# Computed Binder Mutations Against a YkgJ Family Cysteine Cluster Protein

The target was a YkgJ family cysteine cluster protein from Desulfobulbaceae, and the binder was a small helical protein.

Target sequence: MTTQAAKDLTTYYSGSITDKLRVARRLYQQHGPRLLQNRDITDTLESLQHKANDLDEQMLAMGMGARCSACAARVDGGCCSSYMAGNTDGIVLLINLLLGISITPADNGEECCYLGPRGCIFTIKPIFCLNYNCSHIQQEATKEELKNLEIRTGALLSEQIGLEKLLLQLAEK

Starting binder sequence: MSELEKKVDKKIEEMKELAKNISVSEVPELAHAASSIVKFAGLVLIRDPNLPPDEAHKKFRKIAEKVNKEFKALIQ

Here is the predicted structure of the unmutated complex.
Amino acid sequence: MTTQAAKDLTTYYSGSITDKLRVARRLYQQHGPRLLQNRDITDTLESLQHKANDLDEQMLAMGMGARCSACAARVDGGCCSSYMAGNTDGIVLLINLLLGISITPADNGEECCYLGPRGCIFTIKPIFCLNYNCSHIQQEATKEELKNLEIRTGALLSEQIGLEKLLLQLAEK
Amino acid sequence: MSELEKKVDKKIEEMKELAKNISVSEVPELAHAASSIVKFAGLVLIRDPNLPPDEAHKKFRKIAEKVNKEFKALIQ
Repeated sequence: MTTQAAKDLTTYYSGSITDKLRVARRLYQQHGPRLLQNRDITDTLESLQHKANDLDEQMLAMGMGARCSACAARVDGGCCSSYMAGNTDGIVLLINLLLGISITPADNGEECCYLGPRGCIFTIKPIFCLNYNCSHIQQEATKEELKNLEIRTGALLSEQIGLEKLLLQLAEK
Repeated sequence: MSELEKKVDKKIEEMKELAKNISVSEVPELAHAASSIVKFAGLVLIRDPNLPPDEAHKKFRKIAEKVNKEFKALIQ
């Protein structure tokens, strides 16, 4: 492993938003074509997108889009803050780049810089952005709905963690 | 959340044990271990219905910073 690769790994998890995006873009530029020709990577990306869609369908069926939009409109509400944008790690940024997402942080003030006109730009979100402990969800969801949400979130996260391991190993080379 | 912090500290110690036998080519495994600890903490925090979101965000950030600092120290 080169000294620059060791620095990139450190920045991935502890750098600023600007630094993390720079490292993710560098890794995408350097390794993206090779990674996207790797069947294990592309199969995993397809599986991840399927799991993200399943979770989105569950959340839509529960009416969470409208409830979260109403929460975000409140003075004290919303999970999509500039503070939370800083918790996005560089490997999540790389995964979204590999999925074809264009990442251009917006000047959204106190709101997350990754929030676009139609909502969050990410297909694969940081773990804390899958937050479902909000009172409006807990009060209105059935026990079965909450259980299914936990299962789908767990399946998505489990596969995301596996992909992170593969990407970190392959990017070293 | 004293229980979460104890579990995180135990996982950090496991990461340090992994680092004792790691070569330079295995640093990605150590980075994965660090990432897994942070994501474990995140999952616990988002599932806690008694934790206000602002407090959950602060706890998560603090844990993530601690894990990242320990990881950085291990790869020097």

Every structure and outcome reported here was computed by a structure prediction model; none has been tested in the laboratory.

## 1. P28M/I46L

The first round combined the mutations P28M and I46L, both in the binder's helix 2. The double mutant was inferior to the parent by the score, so the starting design was retained. In the parent, P28 lay against L168, Q169 and E172 on a target helix, while I46 sat against the target's F128 and N131. Neither new side chain could be placed reliably in the model. Both mutations exchanged one nonpolar residue for another, and the known contacts do not explain the loss.

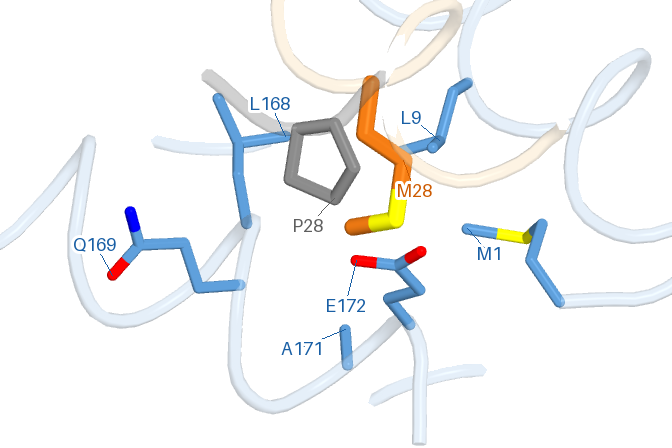
Close-up of P28M, with the old side chain in gray, the new one in orange and target residues M1, L9, L168, Q169, A171 and E172 in blue. The close-ups each come from a single predicted structure, whose polar contacts are dashed; the text counts only contacts that most of the models share.

## 2. P28E/R61F

This round joined P28E in helix 2 to R61F in helix 3, again on the starting design. The pair was predicted to bind more weakly, and the parent stayed unchanged. Binder residue R61 had rested on the target's Y83 and hydrogen-bonded to N87, while P28 had touched L168, Q169 and E172. The positions of E28 and F61 were too uncertain to assign new contacts. One possible factor is that phenylalanine cannot replace arginine's hydrogen bond to N87, though the effect of R61F was not separated from that of P28E.

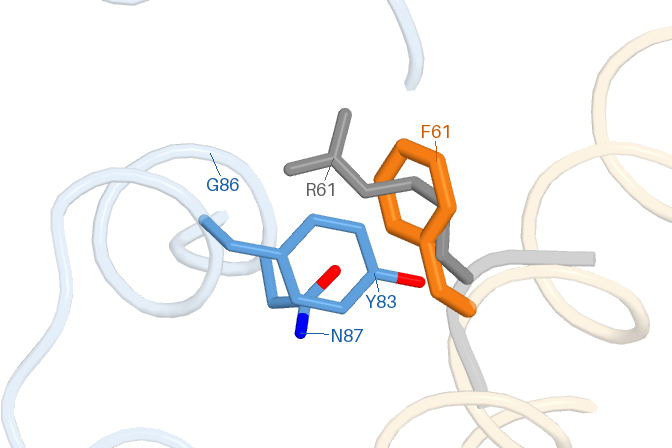
Close-up of R61F, showing target residues Y83, G86 and N87.

## 3. R47F/F71Y

Here R47F, at the end of helix 2, was paired with F71Y, near the end of helix 3. The combination was predicted to boost binding by a large margin and became the new parent. R47 had hydrogen-bonded to Y132 in a target loop. Its replacement, F47, lay against Y132 and also reached L149, E150 and T153 on a target helix. At the other site, F71 gave up its contact with the target's L9, and Y71 made only marginal contact with A6 and T10.

The binder also shifted: K39 and L43 now met the target's L157, and I46 met I127. A plausible reason for the gain is that the aromatic ring of F47 suited this partly nonpolar surface better than a charged arginine, but the two mutations were not tested apart.

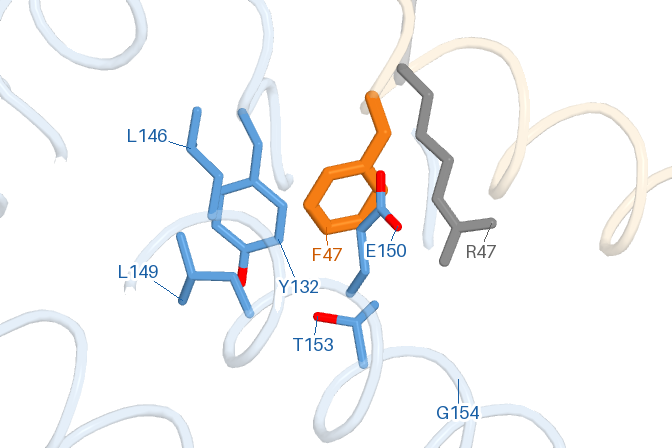
Close-up of R47F, showing target residues Y132, L146, L149, E150, T153 and G154.

## 4. K39W/R61F

K39W in helix 2 was tested with R61F in helix 3. The double mutant underperformed the parent in silico by a wide margin and was not carried forward. In the parent, K39 formed salt bridges with the target's D89 and E164 and lay against L157 and I161. W39 instead met T153, in a different predicted binding pose. R61 had rested on the target's Y83, whereas F61 only grazed M84. Tryptophan has no positive charge with which to keep the salt bridges, a likely contributor to the loss, although R61F may have added to it.

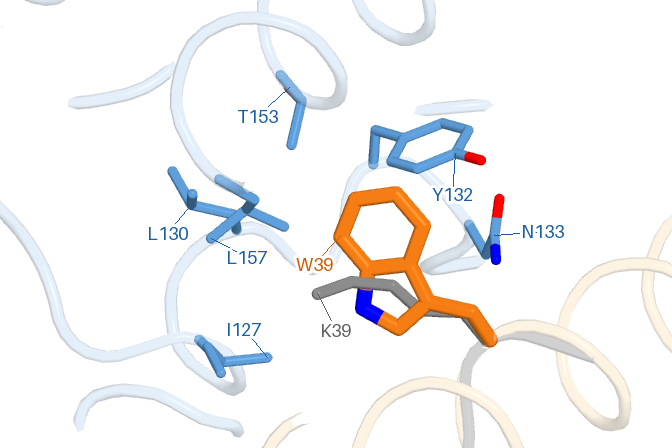
Close-up of K39W, with the old binder laid onto the new pose and target residues I127, L130, Y132, N133, T153 and L157 drawn.

## 5. L43Y/P53M

This round placed L43Y in the middle of the helix 2 contact surface and P53M at the start of helix 3. The result was superior by the score, and both mutations entered the new parent. L43 had touched the target's I127, T153 and L157. Y43 kept all three, added G154, and used its side chain to hydrogen-bond to the backbone of E150. P53 had met N133 and C134; M53 moved to C79 and N131 in the target's loops.

Elsewhere, F60 gained contact with the target's M84, while the backbone of L45 lost its hydrogen bond to N133. Tyrosine's ability to combine nonpolar contact with a hydrogen bond may have helped, but P53M could also have contributed.

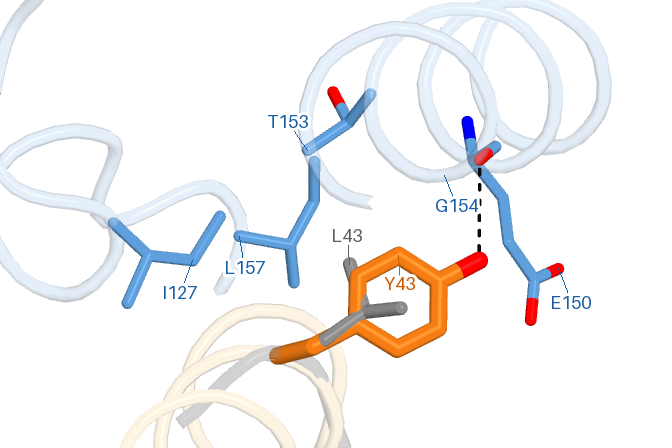
Close-up of L43Y, showing target residues I127, E150, T153, G154 and L157.

## 6. H32L/I46S

Two helix 2 positions were changed together: H32L and I46S. The pair was predicted to diminish binding severely, leaving the parent in place. The H32 side chain had hydrogen-bonded to the backbone of the target's I161 and had also touched E164 and K165. L32 retained only the I161 contact.

I46 had sat against I127, F128 and Y132, with backbone-to-backbone hydrogen bonds to Y132 and N133. In a different pose, S46 met S135 and Q138 and hydrogen-bonded to Q138. Serine is small and polar, so it probably replaced isoleucine's nonpolar contact poorly; the share due to H32L is unknown.

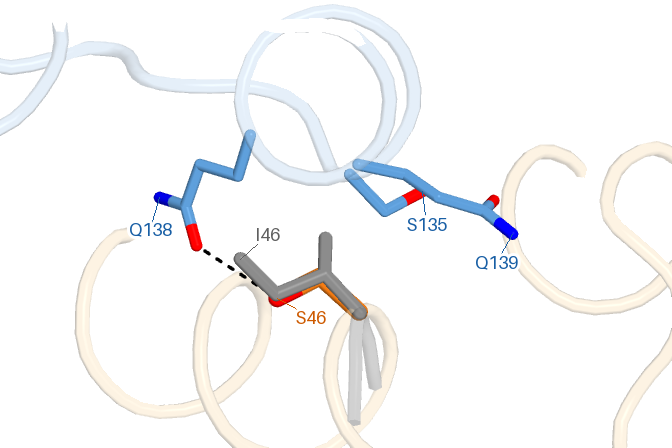
Close-up of I46S, with the old binder laid onto the new pose and target residues S135, Q138 and Q139 drawn.

## 7. I46K/F47I

The neighboring mutations I46K and F47I were made at the end of helix 2. Together they were predicted to bind more weakly than the parent, which was kept. K46 left the nonpolar group formed by the target's I127 and F128, along with Y132, and met Q138 and L146 instead. F47 had covered Y132, L149, E150 and T153, but I47 had no stable target contact. The binding pose was also different. A charged lysine is an unlikely substitute for isoleucine beside I127 and F128, and the loss of the F47 ring may have compounded the problem.

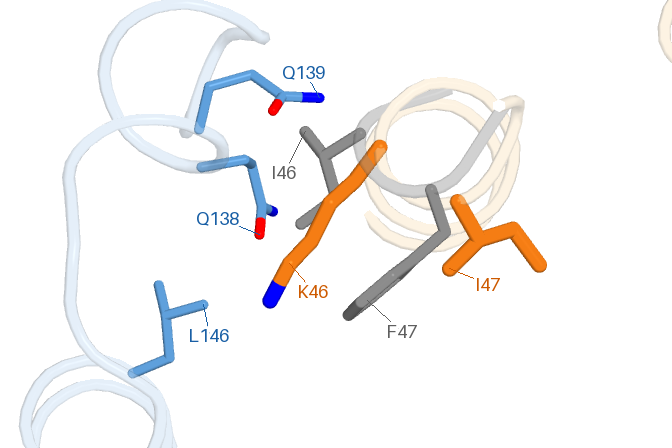
Close-up of I46K and F47I, with the old binder laid onto the new pose and target residues Q138, Q139 and L146 drawn.

## 8. E29K/P49T

E29K, in helix 2, was combined with P49T, in the loop before helix 3. The double mutant was far inferior by the score, so neither mutation was retained. Both original residues had been peripheral: E29 made slight contact with the target's Q169, and P49 with Q138. The model gave no dependable placement for K29 or T49. E29K reversed a charge and P49T introduced a polar side chain, but such minor starting contacts do not account for so large a drop.

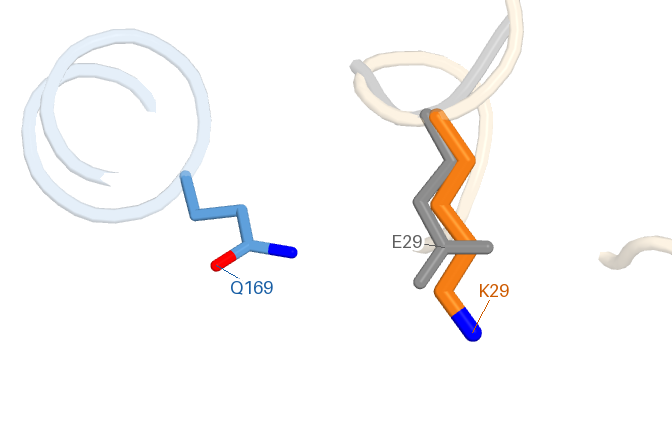
Close-up of E29K, with the variant laid onto the earlier design's pose and target residue Q169 drawn.

## 9. E29D/P52S

E29D was tried with P52S, a mutation in the same loop that holds P49. This pair outperformed the parent in silico and replaced it. D29 hydrogen-bonded to the target's Q169, which E29 had only brushed. S52 made the same slight contact with N133 as P52 had. In helix 3, the unchanged H57 gained a side-chain hydrogen bond to the backbone of the target's F128. The new polar contact at Q169 offers a modest reason for the improvement, though P52S was never separated from it.

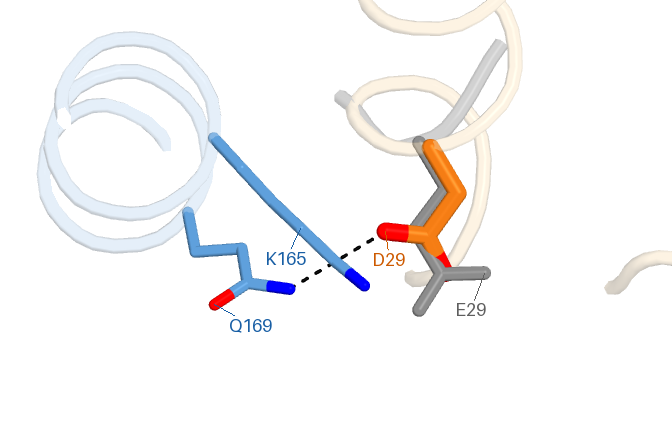
Close-up of E29D, showing target residues K165 and Q169.

## 10. V24P/H57M

V24P, near the start of helix 2, was paired with H57M in helix 3. The combination was predicted to diminish binding, and the parent was unchanged. V24 had no stable target contact, while P24 touched M1. The H57 side chain had hydrogen-bonded to N131 and to the backbone of F128, besides touching M84. M57 covered Y83, M84, N87 and F128 but formed neither hydrogen bond.

Y43 also lost contact with the target's I127, and R61 lost M84 and N87. Methionine's inability to replace histidine's polar contacts may have outweighed its broader nonpolar contact, but V24P clouds that reading.

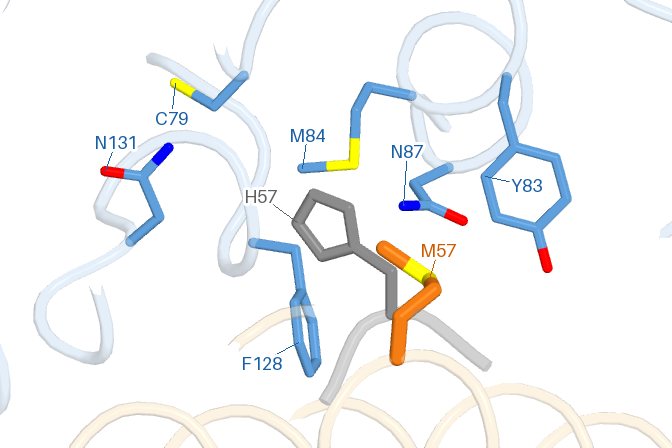
Close-up of H57M, showing target residues C79, Y83, M84, N87, F128 and N131.

## 11. Y43L/H57M

This round returned position 43 to leucine through Y43L and again included H57M. The double mutant was predicted to bind much more weakly, and the parent was kept. L43 retained contact with the target's T153 and L157 but lost I127, G154 and the hydrogen bond to the backbone of E150. M57 again met Y83, M84, N87 and F128 without the hydrogen bonds of H57.

The pose shifted, and P28 lost L9, H32 lost L168, and the backbone of L51 lost its hydrogen bond to N133. Both mutations removed side chains capable of hydrogen bonding, which may explain part of the drop.

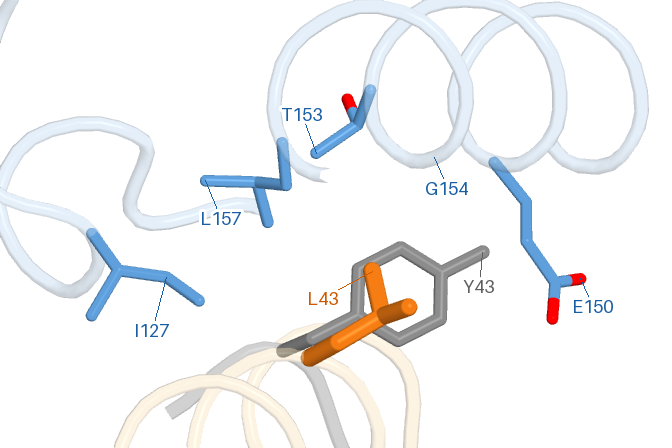
Close-up of Y43L, showing target residues I127, E150, T153, G154 and L157.

## 12. H57M/E70V

H57M was next combined with E70V, farther along helix 3. The pair was far inferior to the parent by the score and was set aside. M57 touched the target's Y83, M84 and F128, again without the hydrogen bonds to N131 and the F128 backbone. Neither E70 nor V70 had a stable target contact. The pose shifted, costing P28 its contact with L9, H32 its contact with L168, and R61 its contact with M84. The loss of histidine's polar contacts is again a reasonable suspect, although an indirect effect of E70V cannot be excluded.

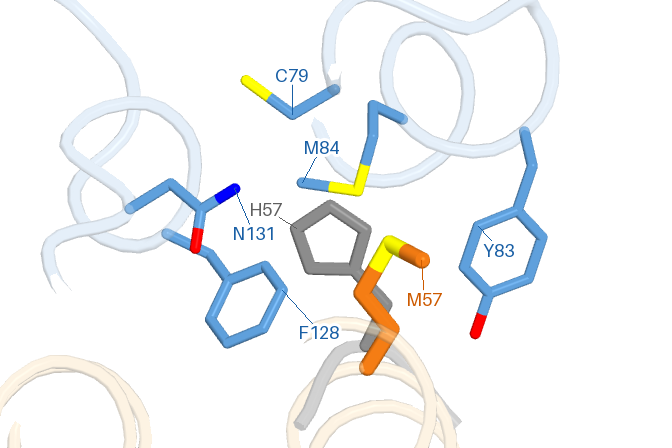
Close-up of H57M, showing target residues C79, Y83, M84, F128 and N131.

## 13. H32Q/K39Y

H32Q and K39Y altered two neighboring contact points on helix 2. Predicted binding fell sharply, and the parent remained the reference. H32 had hydrogen-bonded to the backbone of I161 and touched E164, K165 and L168; Q32 met only L157 and I161. Y39 lost the salt bridges of K39 to the target's D89 and E164 and met N133 and E150 in a different pose. An uncharged tyrosine could not preserve those salt bridges, a likely part of the loss.

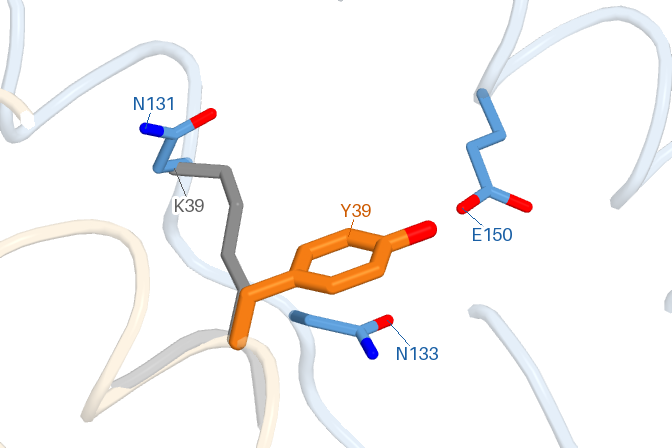
Close-up of K39Y, with the old binder laid onto the new pose and target residues N131, N133 and E150 drawn.

## 14. K39N/H57N

Asparagine was introduced at two sites, K39N in helix 2 and H57N in helix 3. The double mutant underperformed the parent in silico by a large margin and was not adopted. N39 touched the target's N131 and hydrogen-bonded to N133 through both its side chain and its backbone. N57 hydrogen-bonded to S135. These polar contacts belonged to a different pose, in which the K39 salt bridges and the original H57 hydrogen bonds were gone. Asparagine's lack of charge probably mattered at position 39, but the two sites cannot be separated.

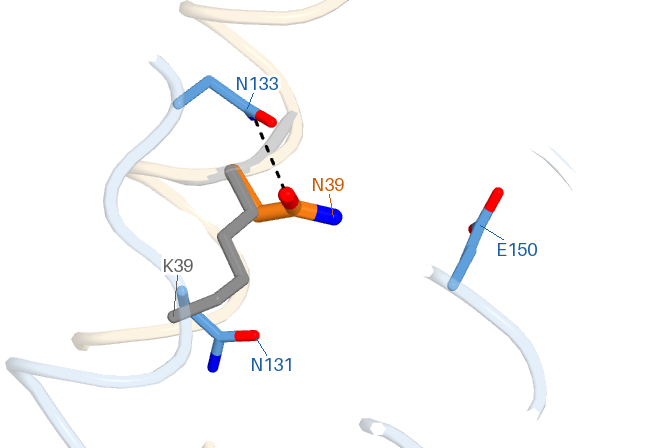
Close-up of K39N, with the old binder laid onto the new pose and target residues N131, N133 and E150 drawn.

## 15. I46W/K58R

I46W in helix 2 was coupled with K58R in helix 3. The pair was predicted to bind far more weakly than the parent, which was retained. I46 had met I127, F128 and L130 while sharing backbone hydrogen bonds with Y132 and N133. W46 touched N133, C134, S135 and Q138, and its side chain hydrogen-bonded to the backbone of N133. K58 had made only slight contact with Y83, and R58 made none that was stable. The bulk of tryptophan may have been incompatible with the original pose, which was replaced by a different one.

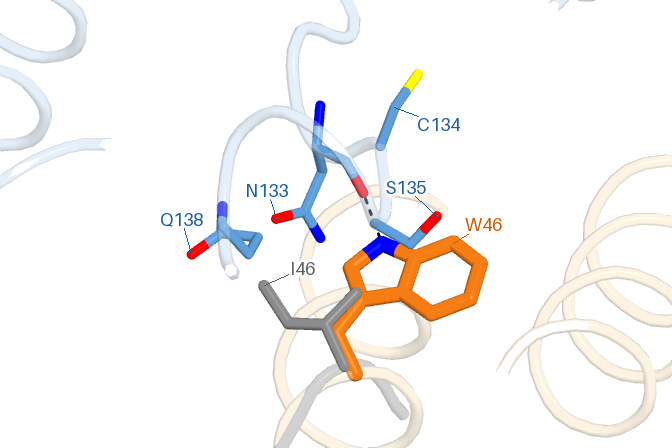
Close-up of I46W, with the old binder laid onto the new pose and target residues N133, C134, S135 and Q138 drawn.

## 16. M53D/H57N

Both mutations in this round, M53D and H57N, lay in helix 3. They were predicted to diminish binding greatly, and the parent was left intact. M53 had touched the target's C79 and N131, whereas D53 touched and hydrogen-bonded to Q139. N57 did the same with H136, in place of the H57 contacts with M84, N131 and the F128 backbone. The pose was different. Replacing nonpolar methionine with a charged aspartate may have disfavored the original arrangement, although H57N was changed at the same time.

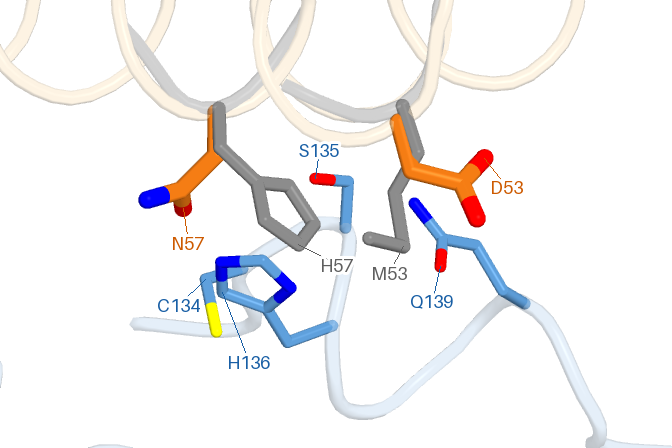
Close-up of H57N and M53D, with the old binder laid onto the new pose and target residues C134, S135, H136 and Q139 drawn.

## 17. F47L/R61E

F47L in helix 2 was tested with R61E in helix 3. The combination was far inferior by the score, and the parent stood. L47 lost the stable contacts F47 had made with the target's Y132, L149, E150 and T153. R61 had hydrogen-bonded to the backbone of Y83 and touched Y83, M84 and N87; E61 kept none of these.

The pose shifted, removing P28's contact with L9 and the hydrogen bonds from D29 to Q169 and from H32 to the I161 backbone. Loss of the aromatic ring at 47 and reversal of charge at 61 are both plausible causes.

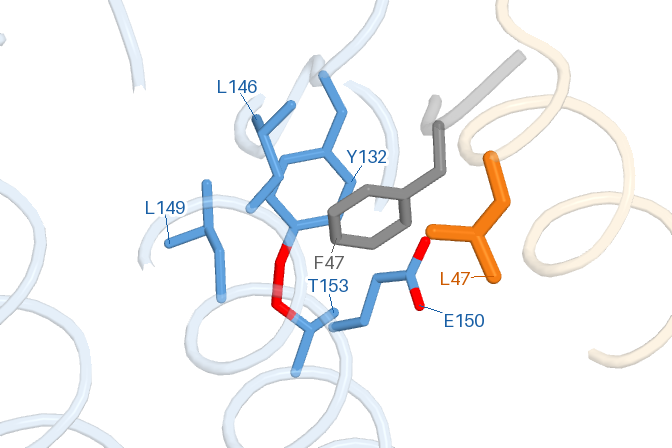
Close-up of F47L, showing target residues Y132, L146, L149, E150 and T153.

The best design overall was the parent established in round 9, carrying E29D, L43Y, R47F, P52S, P53M and F71Y. It was predicted to bind far more tightly than the starting design.

Final binder sequence: MSELEKKVDKKIEEMKELAKNISVSEVPDLAHAASSIVKFAGYVLIFDPNLSMDEAHKKFRKIAEKVNKEYKALIQ

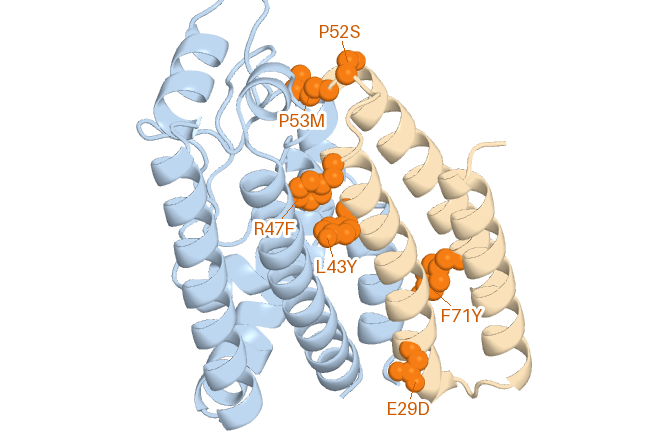
The whole final complex, with the target in pale blue, the binder in pale orange and the side chains that differ from the start as orange spheres.

## What this target wants from a binder

The predictions favored a helix 2 that combined nonpolar and polar contacts. Position 47 favored phenylalanine against Y132, L149, E150 and T153; arginine, isoleucine and leucine all appeared in weaker designs. Position 46 favored isoleucine near I127 and F128, while leucine, serine, lysine and tryptophan all belonged to losing pairs. Tyrosine at 43 was favored over leucine in both directions of exchange, consistent with its added hydrogen bond to the E150 backbone.

Charge and hydrogen bonding also appeared important. Lysine at 39 faced D89 and E164, and all three uncharged replacements accompanied large losses. Histidine at 32 and 57 and arginine at 61 were likewise best left unchanged in the designs tested. At the edge, aspartate at 29 was favored near Q169, whereas lysine there was not.

Methionine at 53 and proline at 28 were also retained, with less clear reasons. The predictions advise against removing the charge at 39, placing polar or oversized residues at 46, or trading the ring at 47 for a smaller aliphatic side chain. Because every round changed two residues, these remain preferences inferred from pairs, not measured effects of single mutations.